Side-chain requirements of a nanobody directed at a Chitinophaga sigma factor

The starting design was a 123-residue nanobody (VHH), modelled against a largely helical surface of an ECF-subfamily RNA polymerase sigma-70 factor from Chitinophaga. All structures and outcomes described here came from computation, and no affinity was measured. Residues are numbered sequentially along each chain, not by an antibody scheme.

Target sequence: MGDAEVNTLWQAVCGADDQSAFRTLFDGFYQRLVRFAADLAGTREAAEEIVSDVFVQLWKNRRQTGGVIRLKTYLYTAVRHRSYNYVRDHQQHRWLGLDSIEEPAETGQHPSLEWKELQQQLDAAVDRLSPQCRTVFRMVREEGFKYKEVAAILDISPRTVETQLVRAVTRLRETLQAVQHPVR

Starting nanobody: DVQLVESGGGLVQPGGSLRLSCAASGRTSSIDDMGWFRQAPGKEREFIGAINVGFGPTYYALSEKGRFTISRDNSKNTLYLQMNSLRPEDTAVYYCAARVRVAPGSNNERIYWGQGTLVTVSS

A model of the two together, with the target as the first chain:
């Protein structure tokens, strides 16, 4: 869903209370925002609650927020703020949930020697990046944010964004080169 | 695997200060959060606070009254606990912990613990 389509849908929501357009926006952003929030809030359950509340407030305040130039930037910023507040309010909960959760699965390392599609291997490699590298990589490469936008959303310097992106790309290239050229 | 080694514990007088360090090694890129816990003799392990190594915040137990500060040196994978205005009831074994998540939003998480460092606050 591109920026022009997002803007068209958002204008329909603000100008005509278009619930179908709002549902399309929700469906288009939900999983990506939940993934982003989970890195900050620590659990998927918390992330889903945070993102849902952001969309509830977006609908409620659609008249006041109709002047938003880039809705995607607004949504990521709102999710980041609410994730921070969640962590502050539920600090110990992030540690206790591990005692009742599934055993870790191996990520990116299969017991079998079967080949995987390149896209599946890239997704696994991104999941193995450090949290900082993964977050920056997804915001730049998957969402198309500019470095300064990422810096503003995450409240970090543009230099930090560049450093994390370079590190992420380097590690991903090493992983993909090993897969594509295993006889080396 | 992640390995954590605490240091900086020892004997200190009431009102004094102490800084604990926790060096992380191994698969440190998989660490999501690092935190401090303590366990006084005969008591349950108590959460002090933690820091998200990504872009999330530092956070503290509700009982924490601002005497302790958590910080991290990303370049050295080292977590710090600065303890000020120490009191005899702060006497405990202090543990460093790392919460390790392999994939975002998944249930694939583990906690790794250090061996602990003893802090004794006594005249």
């Amino acid at each position: 869903m591109g920026d022009a389509e997002v803007n068209t849908l958002w204008q329909a929501v603000c100008g005509a209370d278009d619930q179908s357009a709002f549902r399309t926006l929700f469906d288009g952003f939900y999983q990506r925002l939940v993934r982003f929030a989970a890195d900050l809030a620590g659990t998927r359950e918390a992330a889903e609650e945070i993102v849902s509340d952001v969309f509830v407030q977006l609908w409620k305040n659609r008249r006041q927020t109709g002047g938003v130039i880039r809705l995607k930037t607004y949504l990521y910023t709102a999710v980041r703020h609410r994730s921070y507040n969640y962590v502050r309010d539920h600090q110990q909960h992030r540690w206790l949930g591990l005692d009742s959760i599934e055993e870790p699965a191996e990520t990116g390392q299969h017991p079998s020697l079967e080949w995987k599609e390149l896209q599946q291997q890239l997704d696994a490699a991104v999941d193995r990046l450090s949290p900082q590298c993964r977050t920056v990589f997804r915001m730049v490469r998957e969402e198309g944010f500019k470095y300064k936008e990422v810096a503003a959303i995450l409240d970090i310097s543009p230099r930090t964004v560049e450093t994390q992106l370079v590190r992420a790309v380097t590690r991903l290239r090493e992983t993909l080169q090993a897969v594509q050229h295993p006889v080396r | 695997d992640v390995q954590l080694v605490e240091s900086g514990g020892g004997l200190v007088q009431p009102g004094g200060s102490l800084r604990l360090s926790c060096a992380a090694s191994g698969r440190t890129s998989s660490i999501d959060d690092m935190g401090w816990f303590r366990q006084a003799p005969g008591k349950e392990r108590e959460f002090i606070g933690a820091i998200n190594v990504g872009f999330g915040p530092t956070y503290y137990a509700l009982s924490e009254k601002g005497r302790f500060t958590i910080s991290r040196d990303n370049s050295k994978n080292t977590l710090y606990l600065q303890m000020n205005s120490l009191r005899p009831e702060d006497t405990a074994v202090y543990y460093c912990a790392a919460r390790v998540r392999v994939a975002p939003g998944s249930n694939n998480e583990r906690i790794y613990w250090g061996q602990g460092t003893l802090v004794t606050v006594s005249s």

In the starting model, the nanobody surrounded target W95 with D33, F37, F47, A50, Y59, A97, R99 and I111, and its D33 formed a salt bridge with target R94. CDR2 spanned the surface between target Y84 and Q132, while CDR3 reached target D39, L98, I101 and D127. Each variant was built from, and compared with, the best design so far, termed the current lead.

1. With F55->D in place, the nanobody was predicted to be a far poorer binder than the current lead. In CDR2, F55 had nestled against target Q132, T135, V136, L154 and I156, whereas the variant could not be placed reliably. Aspartate was probably too short to cover this mostly nonpolar patch and too costly to strip of water.

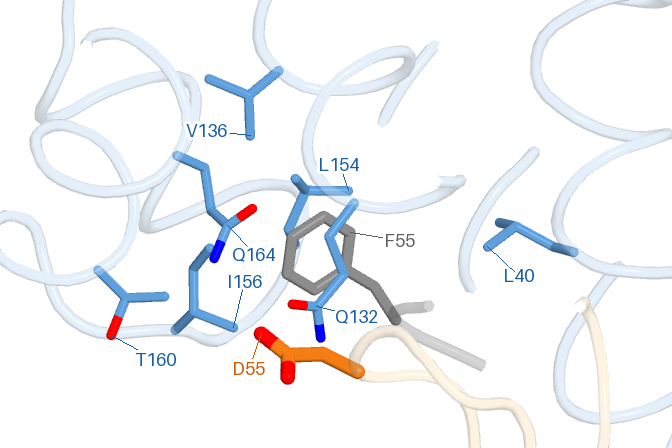
F55->D laid onto the earlier design's pose, with the old side chain in gray, the new one in orange and target residues, including V136, L154 and I156, in blue. Only one of the repeated predictions is pictured each time, with dashes for its possible hydrogen bonds; the discussion ignores those that don't recur across predictions.

2. The predicted outcome of S29->D was a complex of about the same stability. This CDR1 serine had only grazed target L129, S130 and P131. Aspartate rested against target S130 and formed a salt bridge with target R171, while nanobody P104 gained contact with target R128. Exposed ion pairs compete with water, which may explain the lack of benefit. The mutation was not retained.

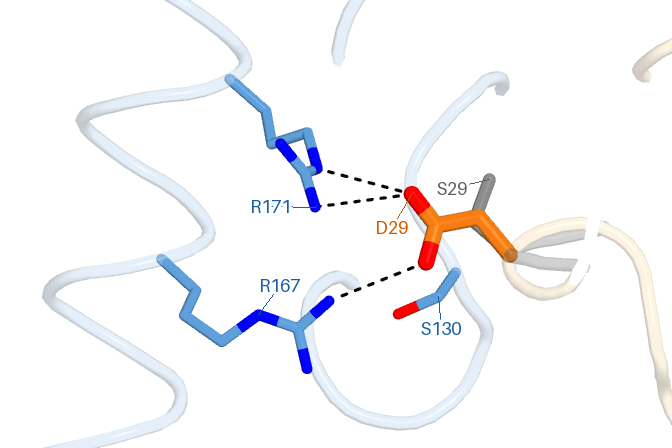
S29->D beside target S130, R167 and R171.

3. Following F55->G, the nanobody was expected to bind far less tightly. The mutation deleted the ring that had lain against target V136, L154 and I156, and no dependable binding mode emerged. Since glycine adds no charge, lost packing, perhaps with added loop flexibility, seemed enough to disrupt the interface.

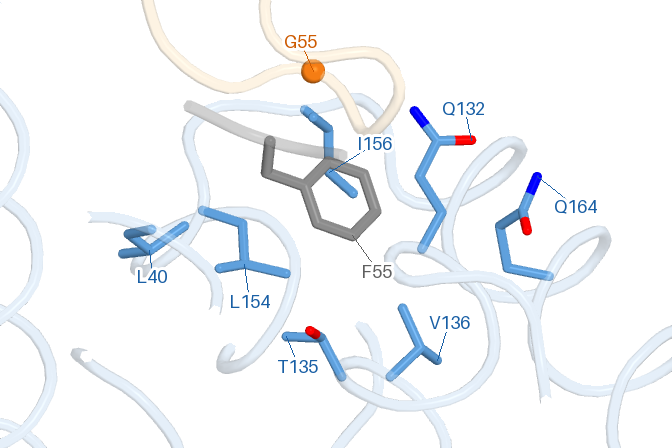
F55->G superimposed on the earlier design's pose, with target Q132, T135, V136, L154 and I156.

4. Grafting P57->V onto the current lead greatly loosened its modelled grip. The CDR2 proline had leaned on target Y84 and V87, but the variant's position was uncertain. Valine is also small and nonpolar, so the loss pointed to a need for proline's ring shape or its restraint of the backbone.

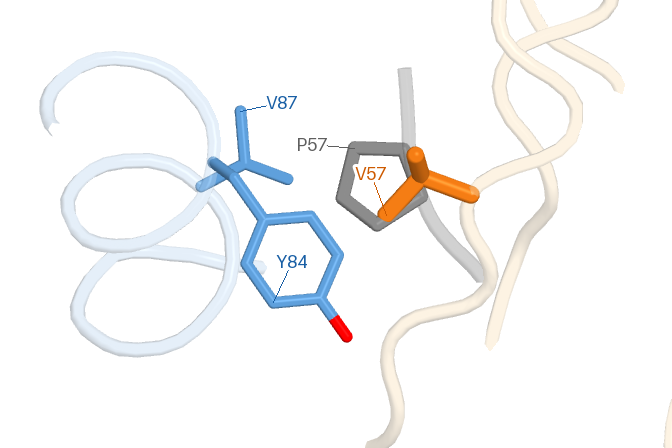
P57->V overlaid on the earlier design's pose, next to target Y84 and V87.

5. E109->F appeared to improve predicted binding. The CDR3 glutamate had scarcely reached target G42 and L98, and phenylalanine settled against both. An aromatic ring plausibly suited the leucine side chain and the accessible glycine backbone better than a carboxylate did. Elsewhere, nanobody N74 gained a hydrogen bond to target Q132, and nanobody N107 met target T43. This variant became the current lead.

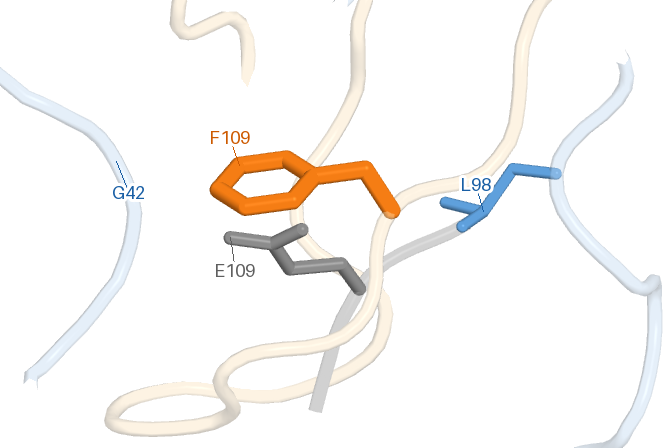
E109->F with target G42 and L98.

6. Once G56->E was introduced, the current lead remained by far the better predicted binder. The backbone of this CDR2 glycine had been hydrogen bonded to target Y84, and the variant had no well-defined placement. A side chain here may have crowded the target or disfavored a bend that glycine adopts easily.

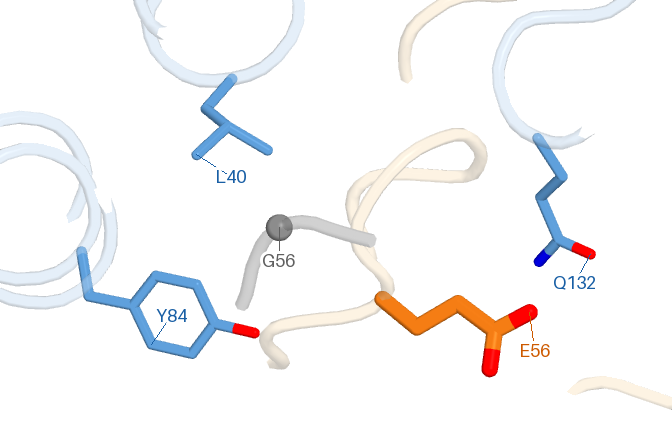
G56->E near target L40, Y84 and Q132.

7. The mutation V53->L left the computed stability of the complex essentially unchanged. Both residues made the same hydrogen bond from the CDR2 backbone to target Q132, an interaction that need not depend on side-chain length. Nanobody R101 regained the salt bridge to target D39 seen in the starting model, and nanobody N107 exchanged a hydrogen bond to target E45 for contact with target R44. Valine was kept.

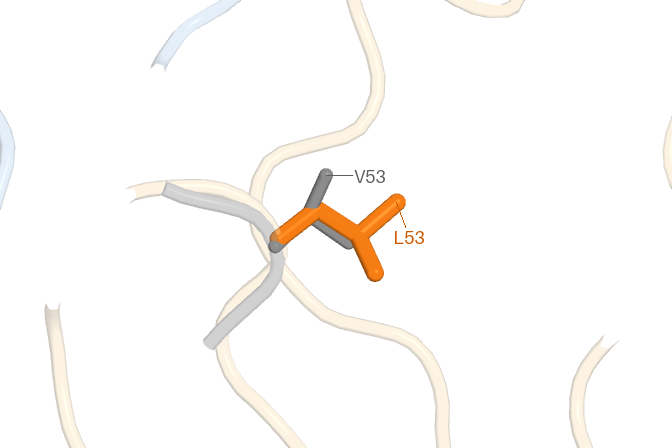
V53->L, with no target residue near enough to be drawn.

8. After P57->S, the nanobody was predicted to bind much more weakly. No trustworthy arrangement replaced the one in which proline met target Y84 and V87. Serine is more polar and more flexible, so it probably sacrificed both nonpolar contact and loop rigidity.

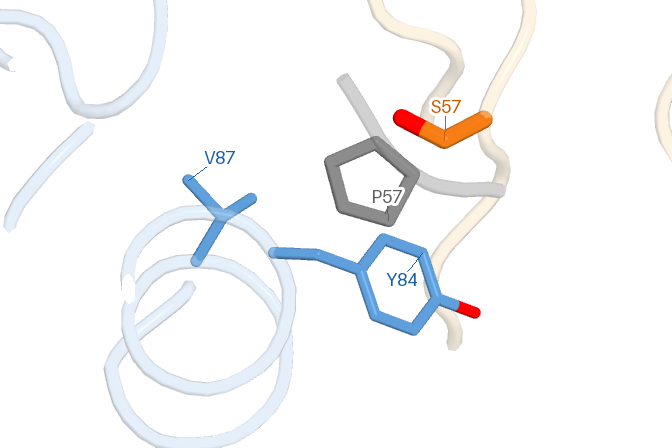
P57->S alongside target Y84 and V87.

9. Placing P57->I in the current lead sharply weakened its predicted hold on the target. Isoleucine offered ample nonpolar surface for proline's former partners, target Y84 and V87, yet the variant lacked a convincing bound position. As with valine, hydrophobicity alone seemed unable to substitute for the ring.

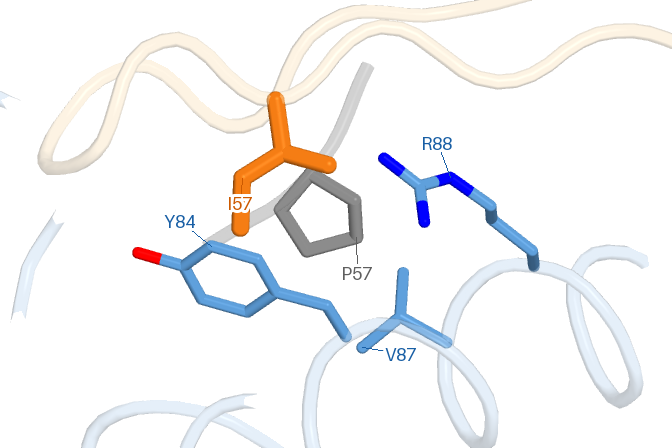
P57->I with target Y84, V87 and R88.

10. G56->D appeared to impair modelled binding severely. The complex was too uncertain to show whether the backbone hydrogen bond to target Y84 survived. Aspartate fared like the longer glutamate, consistent with a need for glycine, although two acidic replacements could not separate the effect of charge from that of shape.

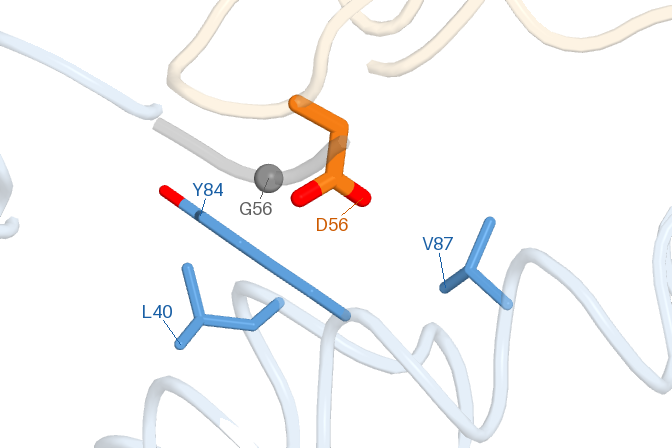
G56->D near target L40, Y84 and V87.

11. When F55->Y and Y59->K were made together, the current lead was predicted to outperform the variant by a wide margin. In CDR2, F55 had covered the patch around target V136 and made a backbone hydrogen bond to target Y84. Nanobody Y59 had lain along target V87, Q91 and R94, hydrogen bonding to R94 and W95. The variant gave no reliable contacts to compare. Burying a hydroxyl at position 55 or losing the ring at 59 could each have been costly, but neither mutation was tested alone.

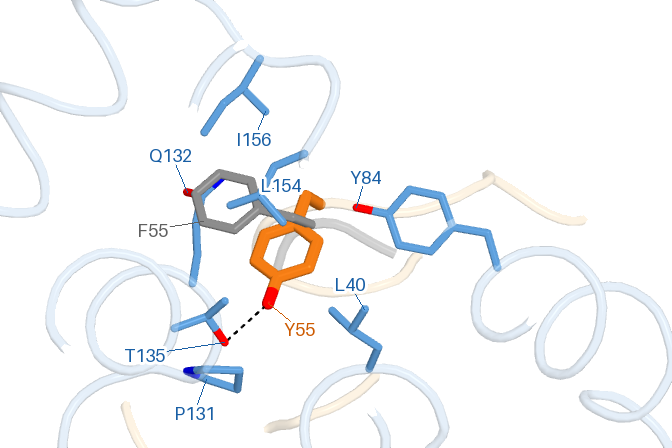
F55->Y among target Y84, Q132, T135, L154 and I156.

12. The computed outcome of D32->E was a more stable complex. The CDR1 aspartate had merely brushed target G42, whereas glutamate formed a salt bridge with target R134. The extra methylene group presumably brought the same charge within reach of the arginine. The gain came even though nanobody N107 lost its contacts with target T43, R44 and E45. This variant, which also carried F109, became the current lead.

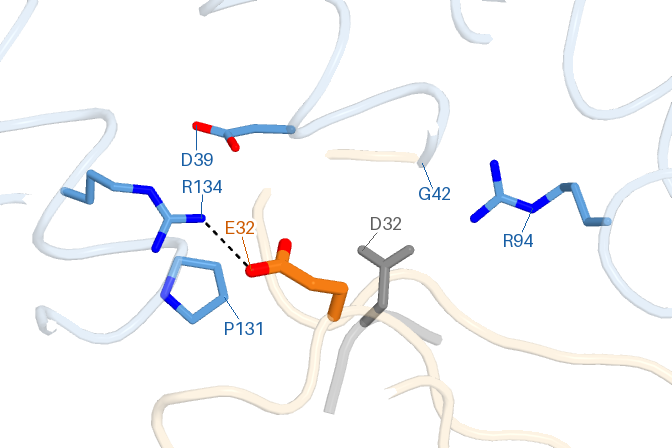
D32->E with target D39, G42, R94, P131 and R134.

13. Following G54->P, binding was expected to be far weaker. This CDR2 glycine had made a backbone hydrogen bond to target Q132, and the variant found no credible fit. Proline lacks an amide hydrogen and restricts backbone angles, either of which could have disturbed that arrangement.

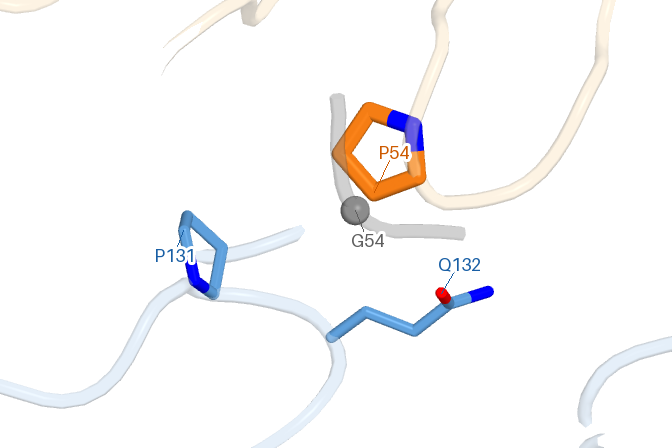
G54->P beside target P131 and Q132.

14. Grafting P57->S onto the current lead, which now contained E32, again greatly loosened its predicted grip. Proline had still rested on target Y84 and V87, and the serine variant once more could not be positioned with confidence. The added salt bridge apparently did not compensate.

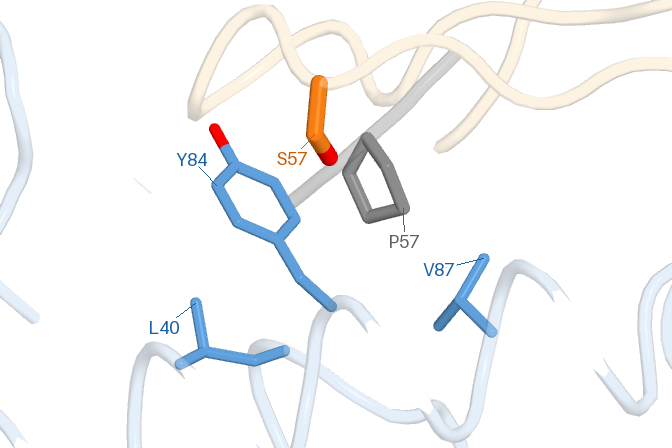
P57->S with target L40, Y84 and V87.

15. F55->R appeared to do great harm to predicted binding. Phenylalanine had kept its contacts around target V136, L154 and I156, while the arginine variant's placement was unresolved. Size alone therefore seemed insufficient, probably because a charged guanidinium group is poorly accommodated among aliphatic side chains.

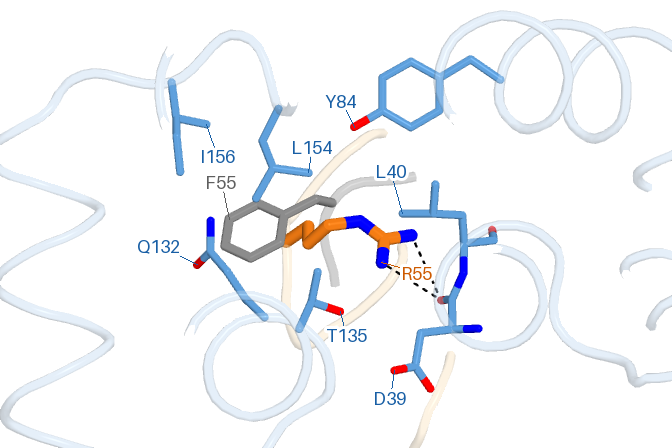
F55->R among target Y84, Q132, T135, L154 and I156.

16. With V100->A and R110->K combined in CDR3, the variant was predicted to outperform the current lead. Position 100 made no lasting contact with the target before or after, and position 110 traded a glancing contact with target P104 for one with target I101. These contacts did not explain the gain, and neither mutation could be credited separately. Both were carried forward.

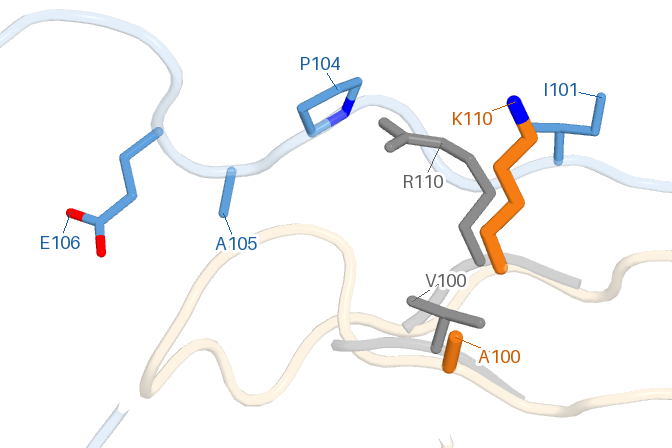
V100->A and R110->K with target I101, P104, A105 and E106.

17. The modelled outcome of T58->W was a strongly destabilized complex. The CDR2 threonine had made only marginal contact with target R88, and the variant yielded no secure binding mode. With little direct contact to lose, the likelier cause was that the bulky indole disturbed the fit of neighboring nanobody P57 and Y59.

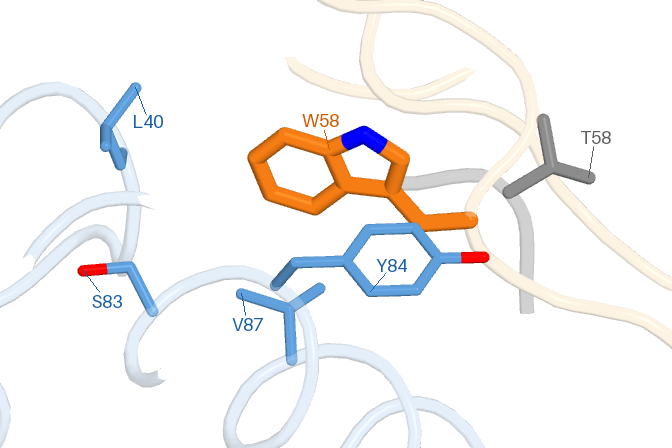
T58->W near target L40, S83, Y84 and V87.

18. After P57->T, the nanobody was expected to bind much less tightly. Proline's contacts with target Y84 and V87 gave way to an ill-defined complex. Threonine thus behaved like valine, serine and isoleucine, suggesting that proline's geometry mattered more than the polarity of its replacement.

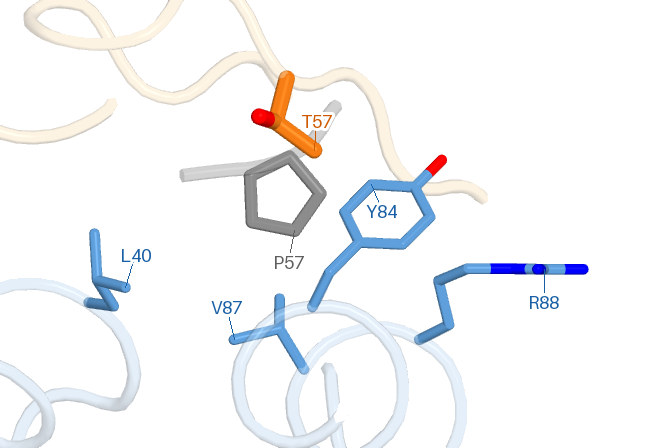
P57->T with target L40, Y84, V87 and R88.

The best design overall was variant 16, which carried D32->E, V100->A, E109->F and R110->K. It was predicted to bind far better than the starting design, and its interface was modelled with confidence.

Final nanobody: DVQLVESGGGLVQPGGSLRLSCAASGRTSSIEDMGWFRQAPGKEREFIGAINVGFGPTYYALSEKGRFTISRDNSKNTLYLQMNSLRPEDTAVYYCAARARVAPGSNNFKIYWGQGTLVTVSS

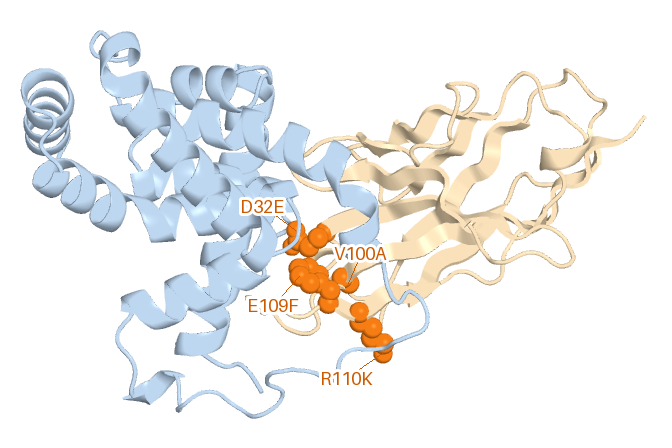
The whole final complex, with the target in pale blue, the nanobody in pale orange and the side chains that differ from the start as orange spheres.

Taken together, the predictions favored preserving the nanobody's CDR2 segment from G54 to T58. This meant phenylalanine at 55 for the nonpolar patch of target V136, L154 and I156, glycines at 54 and 56 for backbone hydrogen bonds to target Q132 and Y84, and proline at 57 against target Y84 and V87. The largely aromatic and aliphatic cradle around target W95, including nanobody F37, F47, Y59 and I111, persisted in the final model, as did the salt bridge from nanobody D33 to target R94, although none of these residues was tested individually.

Outside this core, the predictions favored glutamate at nanobody position 32, long enough to reach target R134 despite the nearby negative charge of target D39. They also preferred phenylalanine to glutamate at 109, although its packing against target G42 and L98 was not evident in the final model, and they favored nanobody A100 and K110 as a pair. Aspartate at 29 and leucine at 53 were tolerated without benefit. The changes to avoid, on this computed evidence, were charge or loss of the side chain at 55, proline at 54, acidic residues at 56, replacement of the proline at 57, tryptophan at 58, and the combination of tyrosine at 55 with lysine at 59.